Target, a DUF3037 domain-containing protein: MSHVFEYALLRAVPRQERGEFMNVGVLLYCSSLDYLRCRTHVDEARLHVLDPGIDMELLADSLRLWCGACDGSTAAQVRDTSLGQRFRWLTAPRSTLLQTSPTHTGRTENPDDDLDRLWRGLVLPPG

Starting binder, an 80-residue minibinder: SKEEEMLELSRRVMAAGQTGDKDGFRASLTRLVELFRGAKEAGIELPPEVRRKSYLAMMLFYILRPHFPEIPQEYFERLQ

Predicted structure:
Amino acid sequence: MSHVFEYALLRAVPRQERGEFMNVGVLLYCSSLDYLRCRTHVDEARLHVLDPGIDMELLADSLRLWCGACDGSTAAQVRDTSLGQRFRWLTAPRSTLLQTSPTHTGRTENPDDDLDRLWRGLVLPPG
Amino acid sequence: SKEEEMLELSRRVMAAGQTGDKDGFRASLTRLVELFRGAKEAGIELPPEVRRKSYLAMMLFYILRPHFPEIPQEYFERLQ
Repeated sequence: MSHVFEYALLRAVPRQERGEFMNVGVLLYCSSLDYLRCRTHVDEARLHVLDPGIDMELLADSLRLWCGACDGSTAAQVRDTSLGQRFRWLTAPRSTLLQTSPTHTGRTENPDDDLDRLWRGLVLPPG
Repeated sequence: SKEEEMLELSRRVMAAGQTGDKDGFRASLTRLVELFRGAKEAGIELPPEVRRKSYLAMMLFYILRPHFPEIPQEYFERLQ
């Protein structure tokens, strides 16, 4: 059975004014399957080429906090919100080191497979 | 020092969020924001660890803000 999913890429944005970024994760939501998961990968060498002064510890801590919101491990009160509410909050526009891409849609029979495919294709280094 | 206080407040915010302590979260976060804004207004450059921990506490508030409608969201937007 095919289900609609929504996804967004997680972006590391070292300097907002430069408009440069690197994908560091993917967030995937599927309402009909009650599914919200995040998968990350930080290529520190490529990020340092982009900005030698990037705060890697802040990025790592931010990603842990962000992905923890998906399953509610970040805080007790997150578990009081629906997965859809979490997805909307996590994908809201902001001007911080960790941002998200616009949301995209697709269809899936197994969201774990699509999350892995998107992560491999869009987050891991090309090749 | 103010910097040591800010680190302790950041720890309290994170812990209060984890345990669901709304009163502790509100009190610690409000004080942290006051100190952070005070430092910025005074032109004081905060150490990187203090900035990082303060940023993470603000991110947690951003995620939890539906549970704290009484805390002005603009406090945190102006800190970024």

The target site combines a nonpolar surface (L58, L65, W66, W89), acidic residues (D55, E57, D61), a stretch from S73 to R79, and a loop from R94 to L97. The binder meets it mainly through helix 3. None of these binders has been made or assayed, so all structures and binding effects are predictions. Each mutant is built on, and compared with, the incumbent, the best binder so far.

## Mutant 1: L64K

Problem: Binder L64, in helix 3, rests against target A75 and Q77. Report the expected binding outcome of L64K.

Solution: Likely impaired relative to the incumbent, so L64 stays. The mutant cannot be placed reliably on the target. A charged lysine probably suits this nonpolar contact poorly.

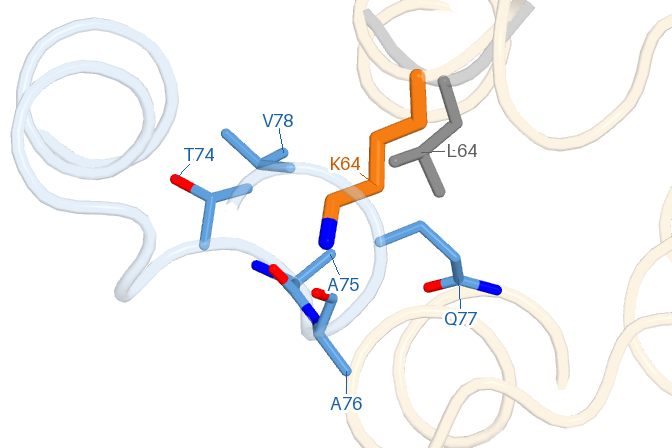
L64K laid onto the incumbent's pose, with the old side chain gray, the new one orange, and target T74 through V78 blue. In every panel, a dashed line is a polar contact in that particular model; the description keeps to bonds found in a majority of the models.

## Mutant 2: Q18N

Problem: Binder Q18, in helix 1, only brushes target S73 through A76. Is Q18N predicted to be a gain-of-affinity mutation?

Solution: No, predicted affinity is about unchanged, and Q18 stays. N18 makes a backbone hydrogen bond with target R79, but target R94 loses its hydrogen bond to binder Y62 and has the like-charged binder R65 nearby. These changes may cancel.

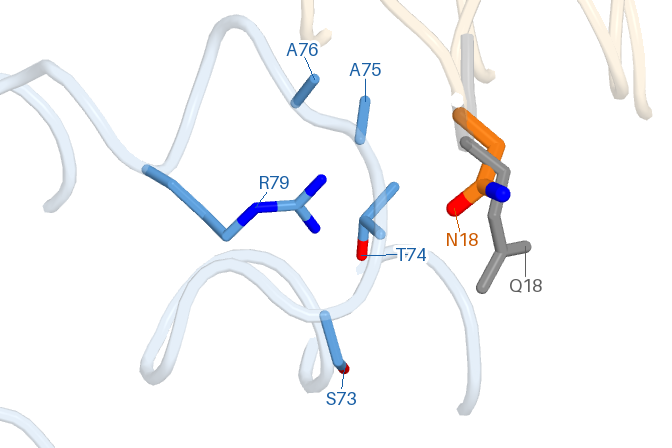
Q18N with target S73 through A76 and R79.

## Mutant 3: R52E and F68H

Problem: Binder R52, in helix 3, forms salt bridges with target D55 and E57 and lies against E57 and L58. Binder F68, in a loop, grazes target Q77. Say whether R52E with F68H is expected to hurt or help binding.

Solution: It is expected to hurt, and neither is kept. No dependable complex emerges. Glutamate facing two acids suggests repulsion, although F68H may contribute.

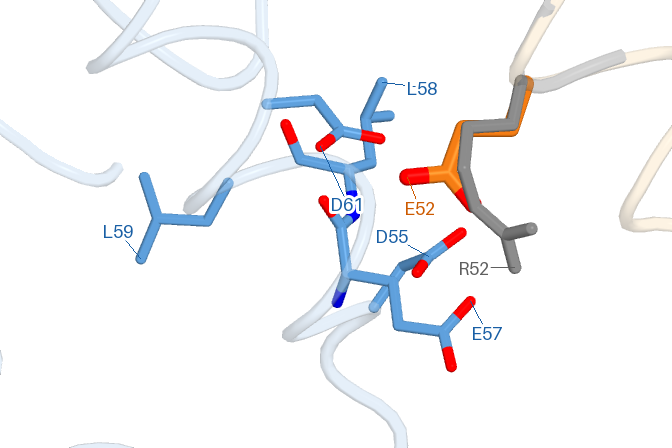
R52E laid onto the incumbent's pose, with target D55, E57, L58 and D61.

## Mutant 4: F68L

Problem: Binder F68, with its faint contact to target Q77, now changes alone. True or false: F68L is predicted to bind less tightly than the incumbent.

Solution: False; predicted binding is roughly equal, and F68 stays. L68 has no lasting target contact, while binder M14 gains target L65 and binder I63 gains target T74. The ring seems to offer the interface little.

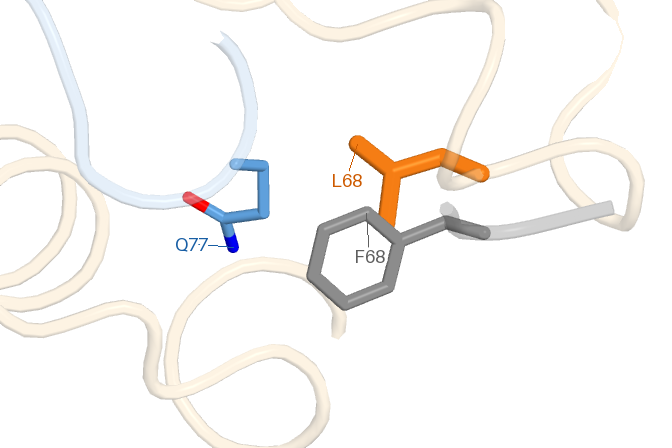
F68L with target Q77.

## Mutant 5: Q18L and Y55S

Problem: Binder Q18 skims target S73 through A76, while binder Y55, in helix 3, presses on target L58 and T96. What do Q18L and Y55S do to predicted binding?

Solution: They weaken predicted binding and are dropped. The binding mode becomes uncertain. Serine may be too small and polar to cover target L58, but its effect cannot be separated from that of Q18L.

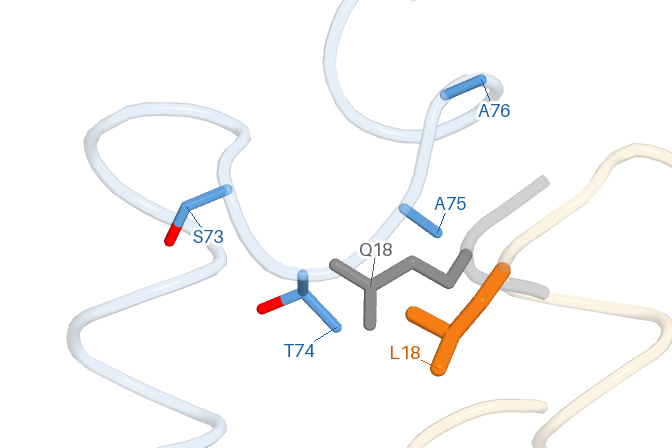
Q18L with target S73 through A76.

## Mutant 6: M14Y and R52I

Problem: Binder M14, in helix 1, lightly touches target L65, and binder R52 pairs with target D55 and E57. Report the expected outcome of M14Y with R52I.

Solution: Binding is predicted to be impaired, so the incumbent stands. The model settles on no clear arrangement. Isoleucine cannot form salt bridges, and tyrosine may crowd target L65; either could be responsible.

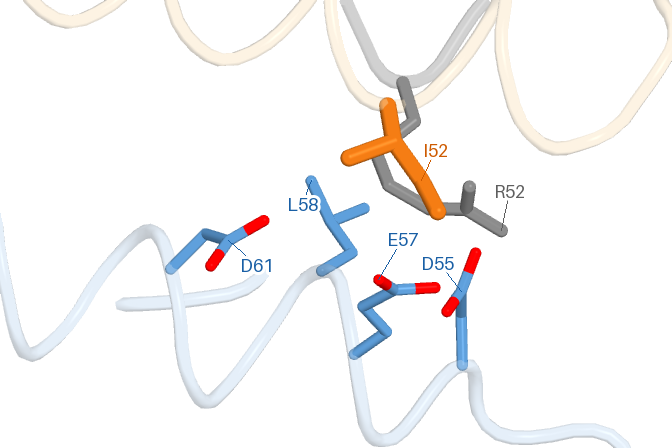
R52I with target D55, E57, L58 and D61.

## Mutant 7: T19V and L64G

Problem: Binder T19, in helix 1, just reaches target A76, and binder L64 sits against target A75 and Q77. Is T19V with L64G predicted to gain affinity?

Solution: No, predicted affinity falls, and both are discarded. The mutant's placement is unreliable. Glycine removes the leucine's packing and can loosen a helix, a plausible cause, though T19V is not tested alone.

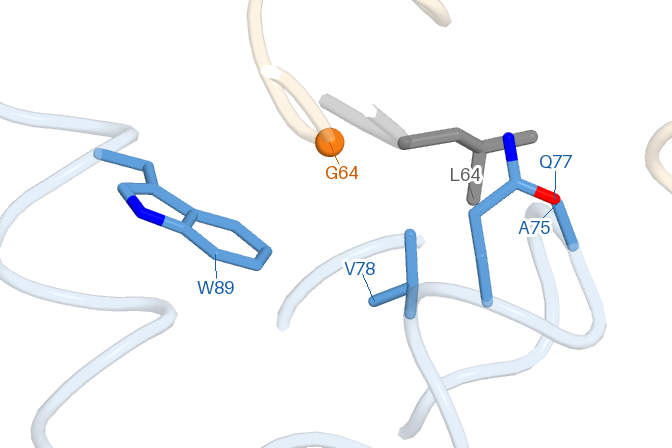
L64G with target A75, Q77, V78 and W89.

## Mutant 8: T19S and I63E

Problem: Binder T19 grazes target A76, and binder I63, in helix 3, contacts target A69. Say whether T19S with I63E is expected to hurt or help.

Solution: It hurts predicted binding, and neither is kept. There is no trustworthy complex to inspect. Burying a charge against nonpolar surface is probably costlier than losing threonine's methyl group, but the pair does not prove it.

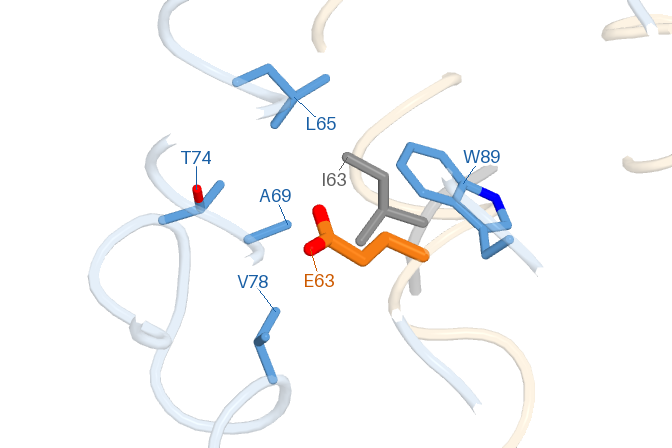
I63E with target L65, A69, T74, V78 and W89.

## Mutant 9: K22N

Problem: Binder K22, in helix 2, makes only glancing contact with target Q77. True or false: K22N is predicted to bind less tightly than the incumbent.

Solution: False; it is predicted to bind more tightly and becomes the incumbent. N22 hydrogen-bonds to target Q77, and this pairing of amides likely explains the gain. Elsewhere, binder Y62 leaves target R94 and replaces binder Y55 on target T96, while binder R65 comes near target R94.

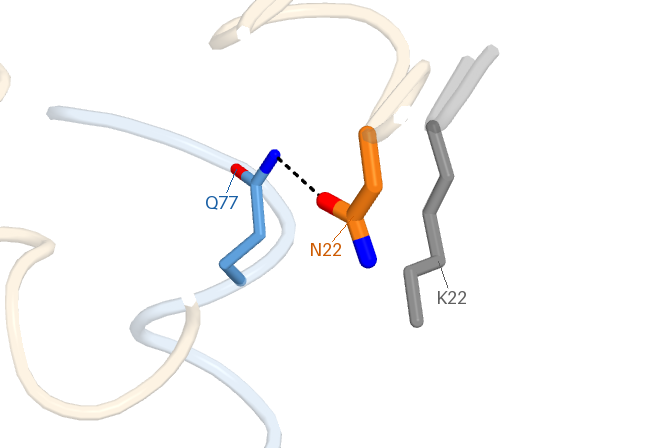
K22N with target Q77.

## Mutant 10: Y55L

Problem: Binder Y55 now leans only on target L58. What does Y55L do to predicted binding?

Solution: It strengthens predicted binding and is carried forward. L55 keeps the contact with target L58, and binder L56 gains target L65. A compact nonpolar side chain may let helix 3 seat more snugly while still covering surface that serine could not.

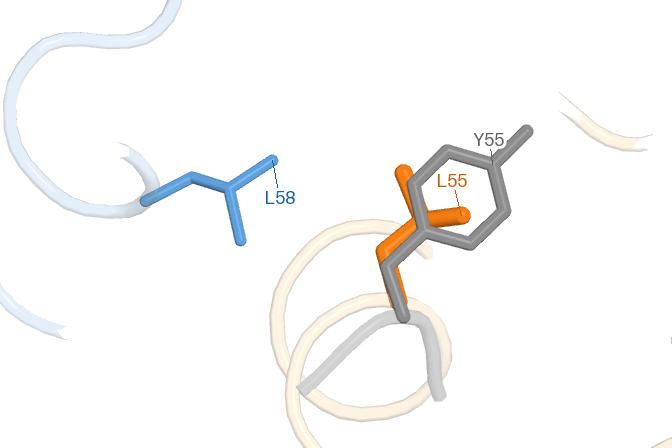
Y55L with target L58.

## Mutant 11: A16T and L64E

Problem: Binder A16, in helix 1, hardly meets target Q77, while binder L64 lies on target A75 and Q77. Report the expected outcome of A16T with L64E.

Solution: Binding is predicted to be greatly impaired, and both are rejected. No reliable binding mode is found. A16T may contribute, but lysine, glycine and glutamate at binder position 64 all appear in poorer mutants, suggesting a need for nonpolar bulk.

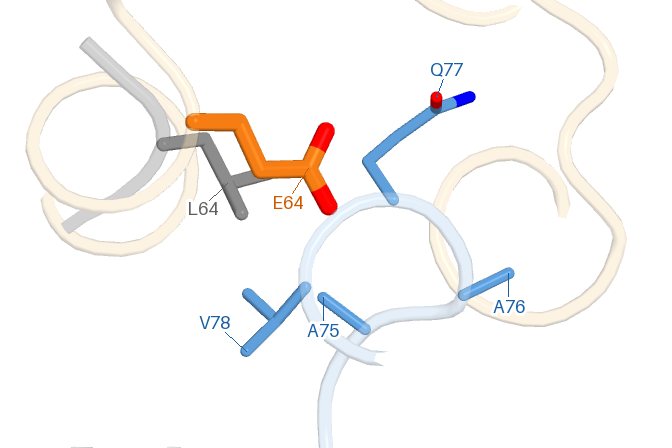
L64E with target A75 through V78.

## Mutant 12: L56I and R65K

Problem: In helix 3, binder L56 contacts target L58, D61 and L65, and binder R65 sits near the like charge of target R94. Is L56I with R65K predicted to gain affinity?

Solution: No, predicted affinity drops, so neither is kept. I56 touches the same residues, and K65 has no stable contact. Binder R52 shifts a salt bridge from target D55 to D61, and binder M14 loses target L65, although binder Y62 and I63 gain contacts. Isoleucine's branching may disturb the helix, but the contacts give no clear explanation.

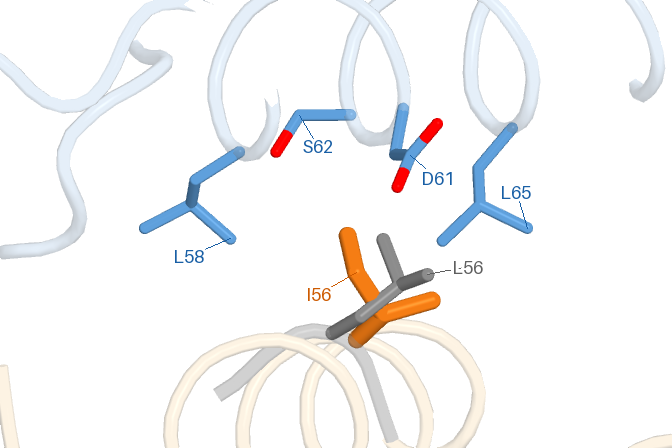
L56I with target L58, D61, S62 and L65.

## Mutant 13: Y62I and R65A

Problem: Binder Y62, in helix 3, rests on target T96, and binder R65 remains near target R94. Say whether Y62I with R65A is expected to hurt or help.

Solution: It helps predicted binding, and both join the incumbent. I62 contacts target W66 and R94, and A65 meets target W89. Binder I62 and I63 make backbone hydrogen bonds with that tryptophan, while binder M59 gains target L65 and binder I63 gains target W66. Less repulsion and smaller side chains probably permit closer packing, though neither mutation can be credited alone.

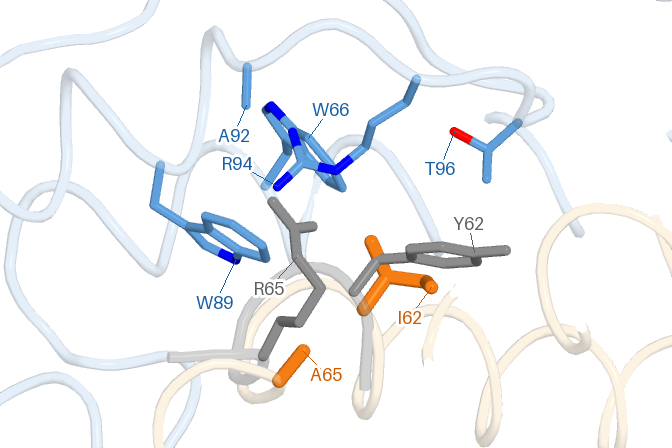
Y62I and R65A with target W66, W89, R94 and T96.

## Mutant 14: S10A

Problem: Binder S10, in helix 1, has no persistent target contact. True or false: S10A is predicted to bind less tightly than the incumbent.

Solution: False; computed binding is roughly equal, and S10 stays. Binder I62 picks up target T96, but A10 remains out of contact, which likely explains the indifference.

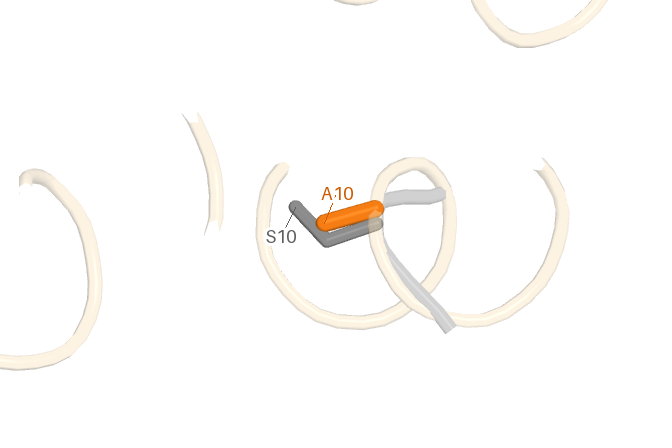
S10A, with no target residue close enough to draw.

## Mutant 15: I63A

Problem: Binder I63 now nestles against target L65 and W66 and makes a backbone hydrogen bond with target W89. What does I63A do to predicted binding?

Solution: It greatly weakens predicted binding, so I63 stays. A63 retains only target W66. Binder M14, L56 and M59 lose target L65, L58 and S62, respectively, though M59 gains target T96. Isoleucine's nonpolar bulk appears to anchor the surrounding interface, consistent with the I63E mutant.

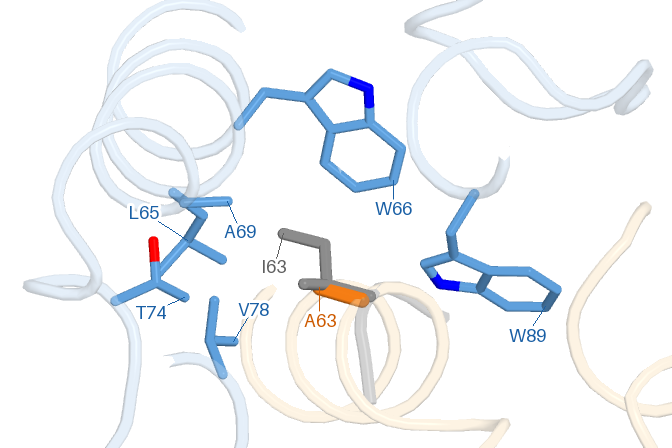
I63A with target L65, W66, A69 and W89.

## Mutant 16: K53Q and Q80F

Problem: Binder K53, in helix 3, has no regular target partner, and the binder's terminal Q80 brushes target L97. Report the expected outcome of K53Q with Q80F.

Solution: Binding is predicted to be comparable, so neither is adopted here. Q53 stays unengaged and F80 lies on target T96. Binder E77 contacts target R94 and hydrogen-bonds to the backbone of target S95. Why these additions bring no net benefit is unclear.

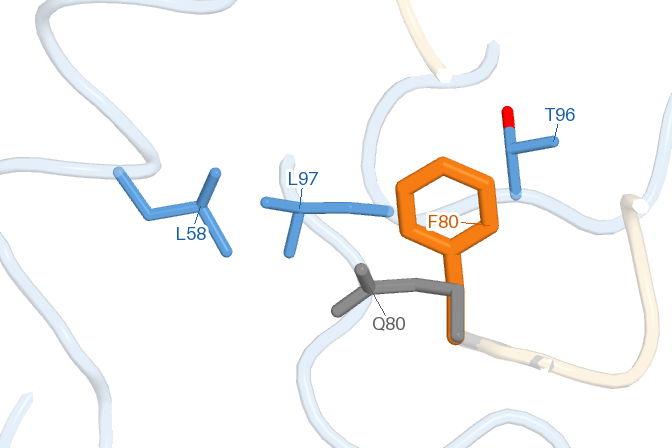
Q80F with target L58, T96 and L97.

## Mutant 17: F76V and Q80F

Problem: Binder F76, in helix 4, makes no sustained target contact, and binder Q80 still grazes target L97. Is F76V with Q80F predicted to gain affinity?

Solution: Yes, predicted affinity improves, and both are kept. V76 remains off the target, and F80 again meets target T96. Binder M59 gains target T96 and L97, binder I62 trades target W66 for T96, and binder Q18 loses a hydrogen bond to the backbone of target S73. Since Q80F gives no gain alongside K53Q, the smaller valine may help indirectly, letting the binder settle against the target loop.

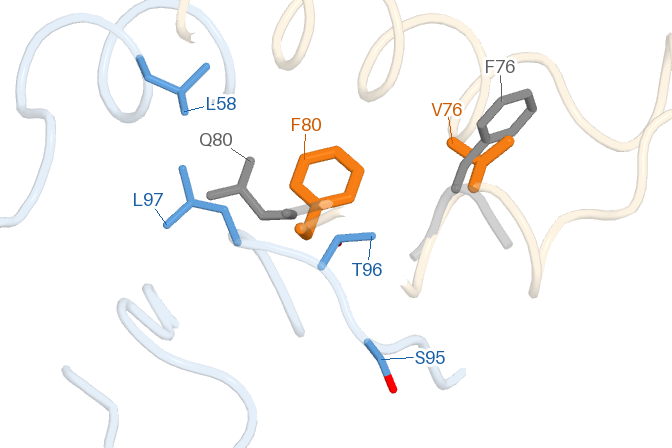
Q80F and F76V with target L58, S95, T96 and L97.

## Mutant 18: L56I and M59E

Problem: Binder L56 contacts target L58, D61 and L65. One helical turn along, binder M59 spans target S62, L65, W66, T96 and L97. Say whether L56I with M59E is expected to hurt or help.

Solution: It hurts predicted binding, and the incumbent stands. E59 hydrogen-bonds to target W66 but loses T96 and L97. I56 adds target S62, and binder R52 loses its packing against target D55. One hydrogen bond probably cannot repay burying a carboxylate, although L56I, also present in another poorer mutant, may share the blame.

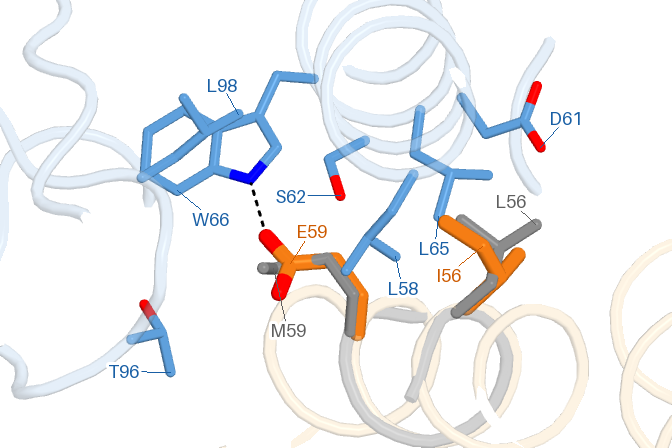
M59E and L56I with target L58, D61, S62, L65, W66 and T96.

## What the target wants

The best design carries K22N, Y55L, Y62I, R65A, F76V and Q80F, and is predicted to bind far better than the start.

Its sequence: SKEEEMLELSRRVMAAGQTGDNDGFRASLTRLVELFRGAKEAGIELPPEVRRKSLLAMMLFIILAPHFPEIPQEYVERLF

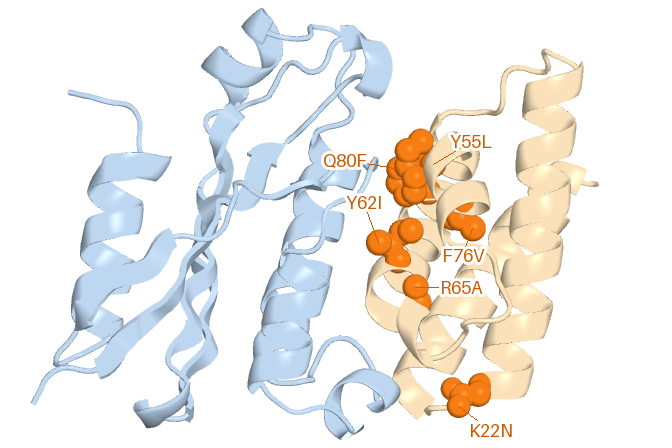
The final complex, with the target pale blue, the binder pale orange, and side chains that differ from the start as orange spheres.

The predictions favor a nonpolar face on binder helix 3. L55 and L56 cover target L58, M59 and I63 cover target L65 and W66, and L64 meets target A75 and Q77. Size matters in both directions: binder position 63 needs more bulk than alanine, whereas leucine outperforms tyrosine at 55, and I62 with A65 outperforms tyrosine with arginine beside target W89 and R94. Binder F80 on target T96 is favored in combination with V76.

Around this face, the predictions favor matched polar groups: binder R52 against target D55 and E57, and binder N22 against target Q77. Binder G17 and H67, never varied, hydrogen-bond to the target backbone at A76 and Q77.

They disfavor charges at binder positions 59, 63 and 64, very small side chains at 55, 63 and 64, and loss of the arginine at 52, although several of these warnings rest on paired mutations.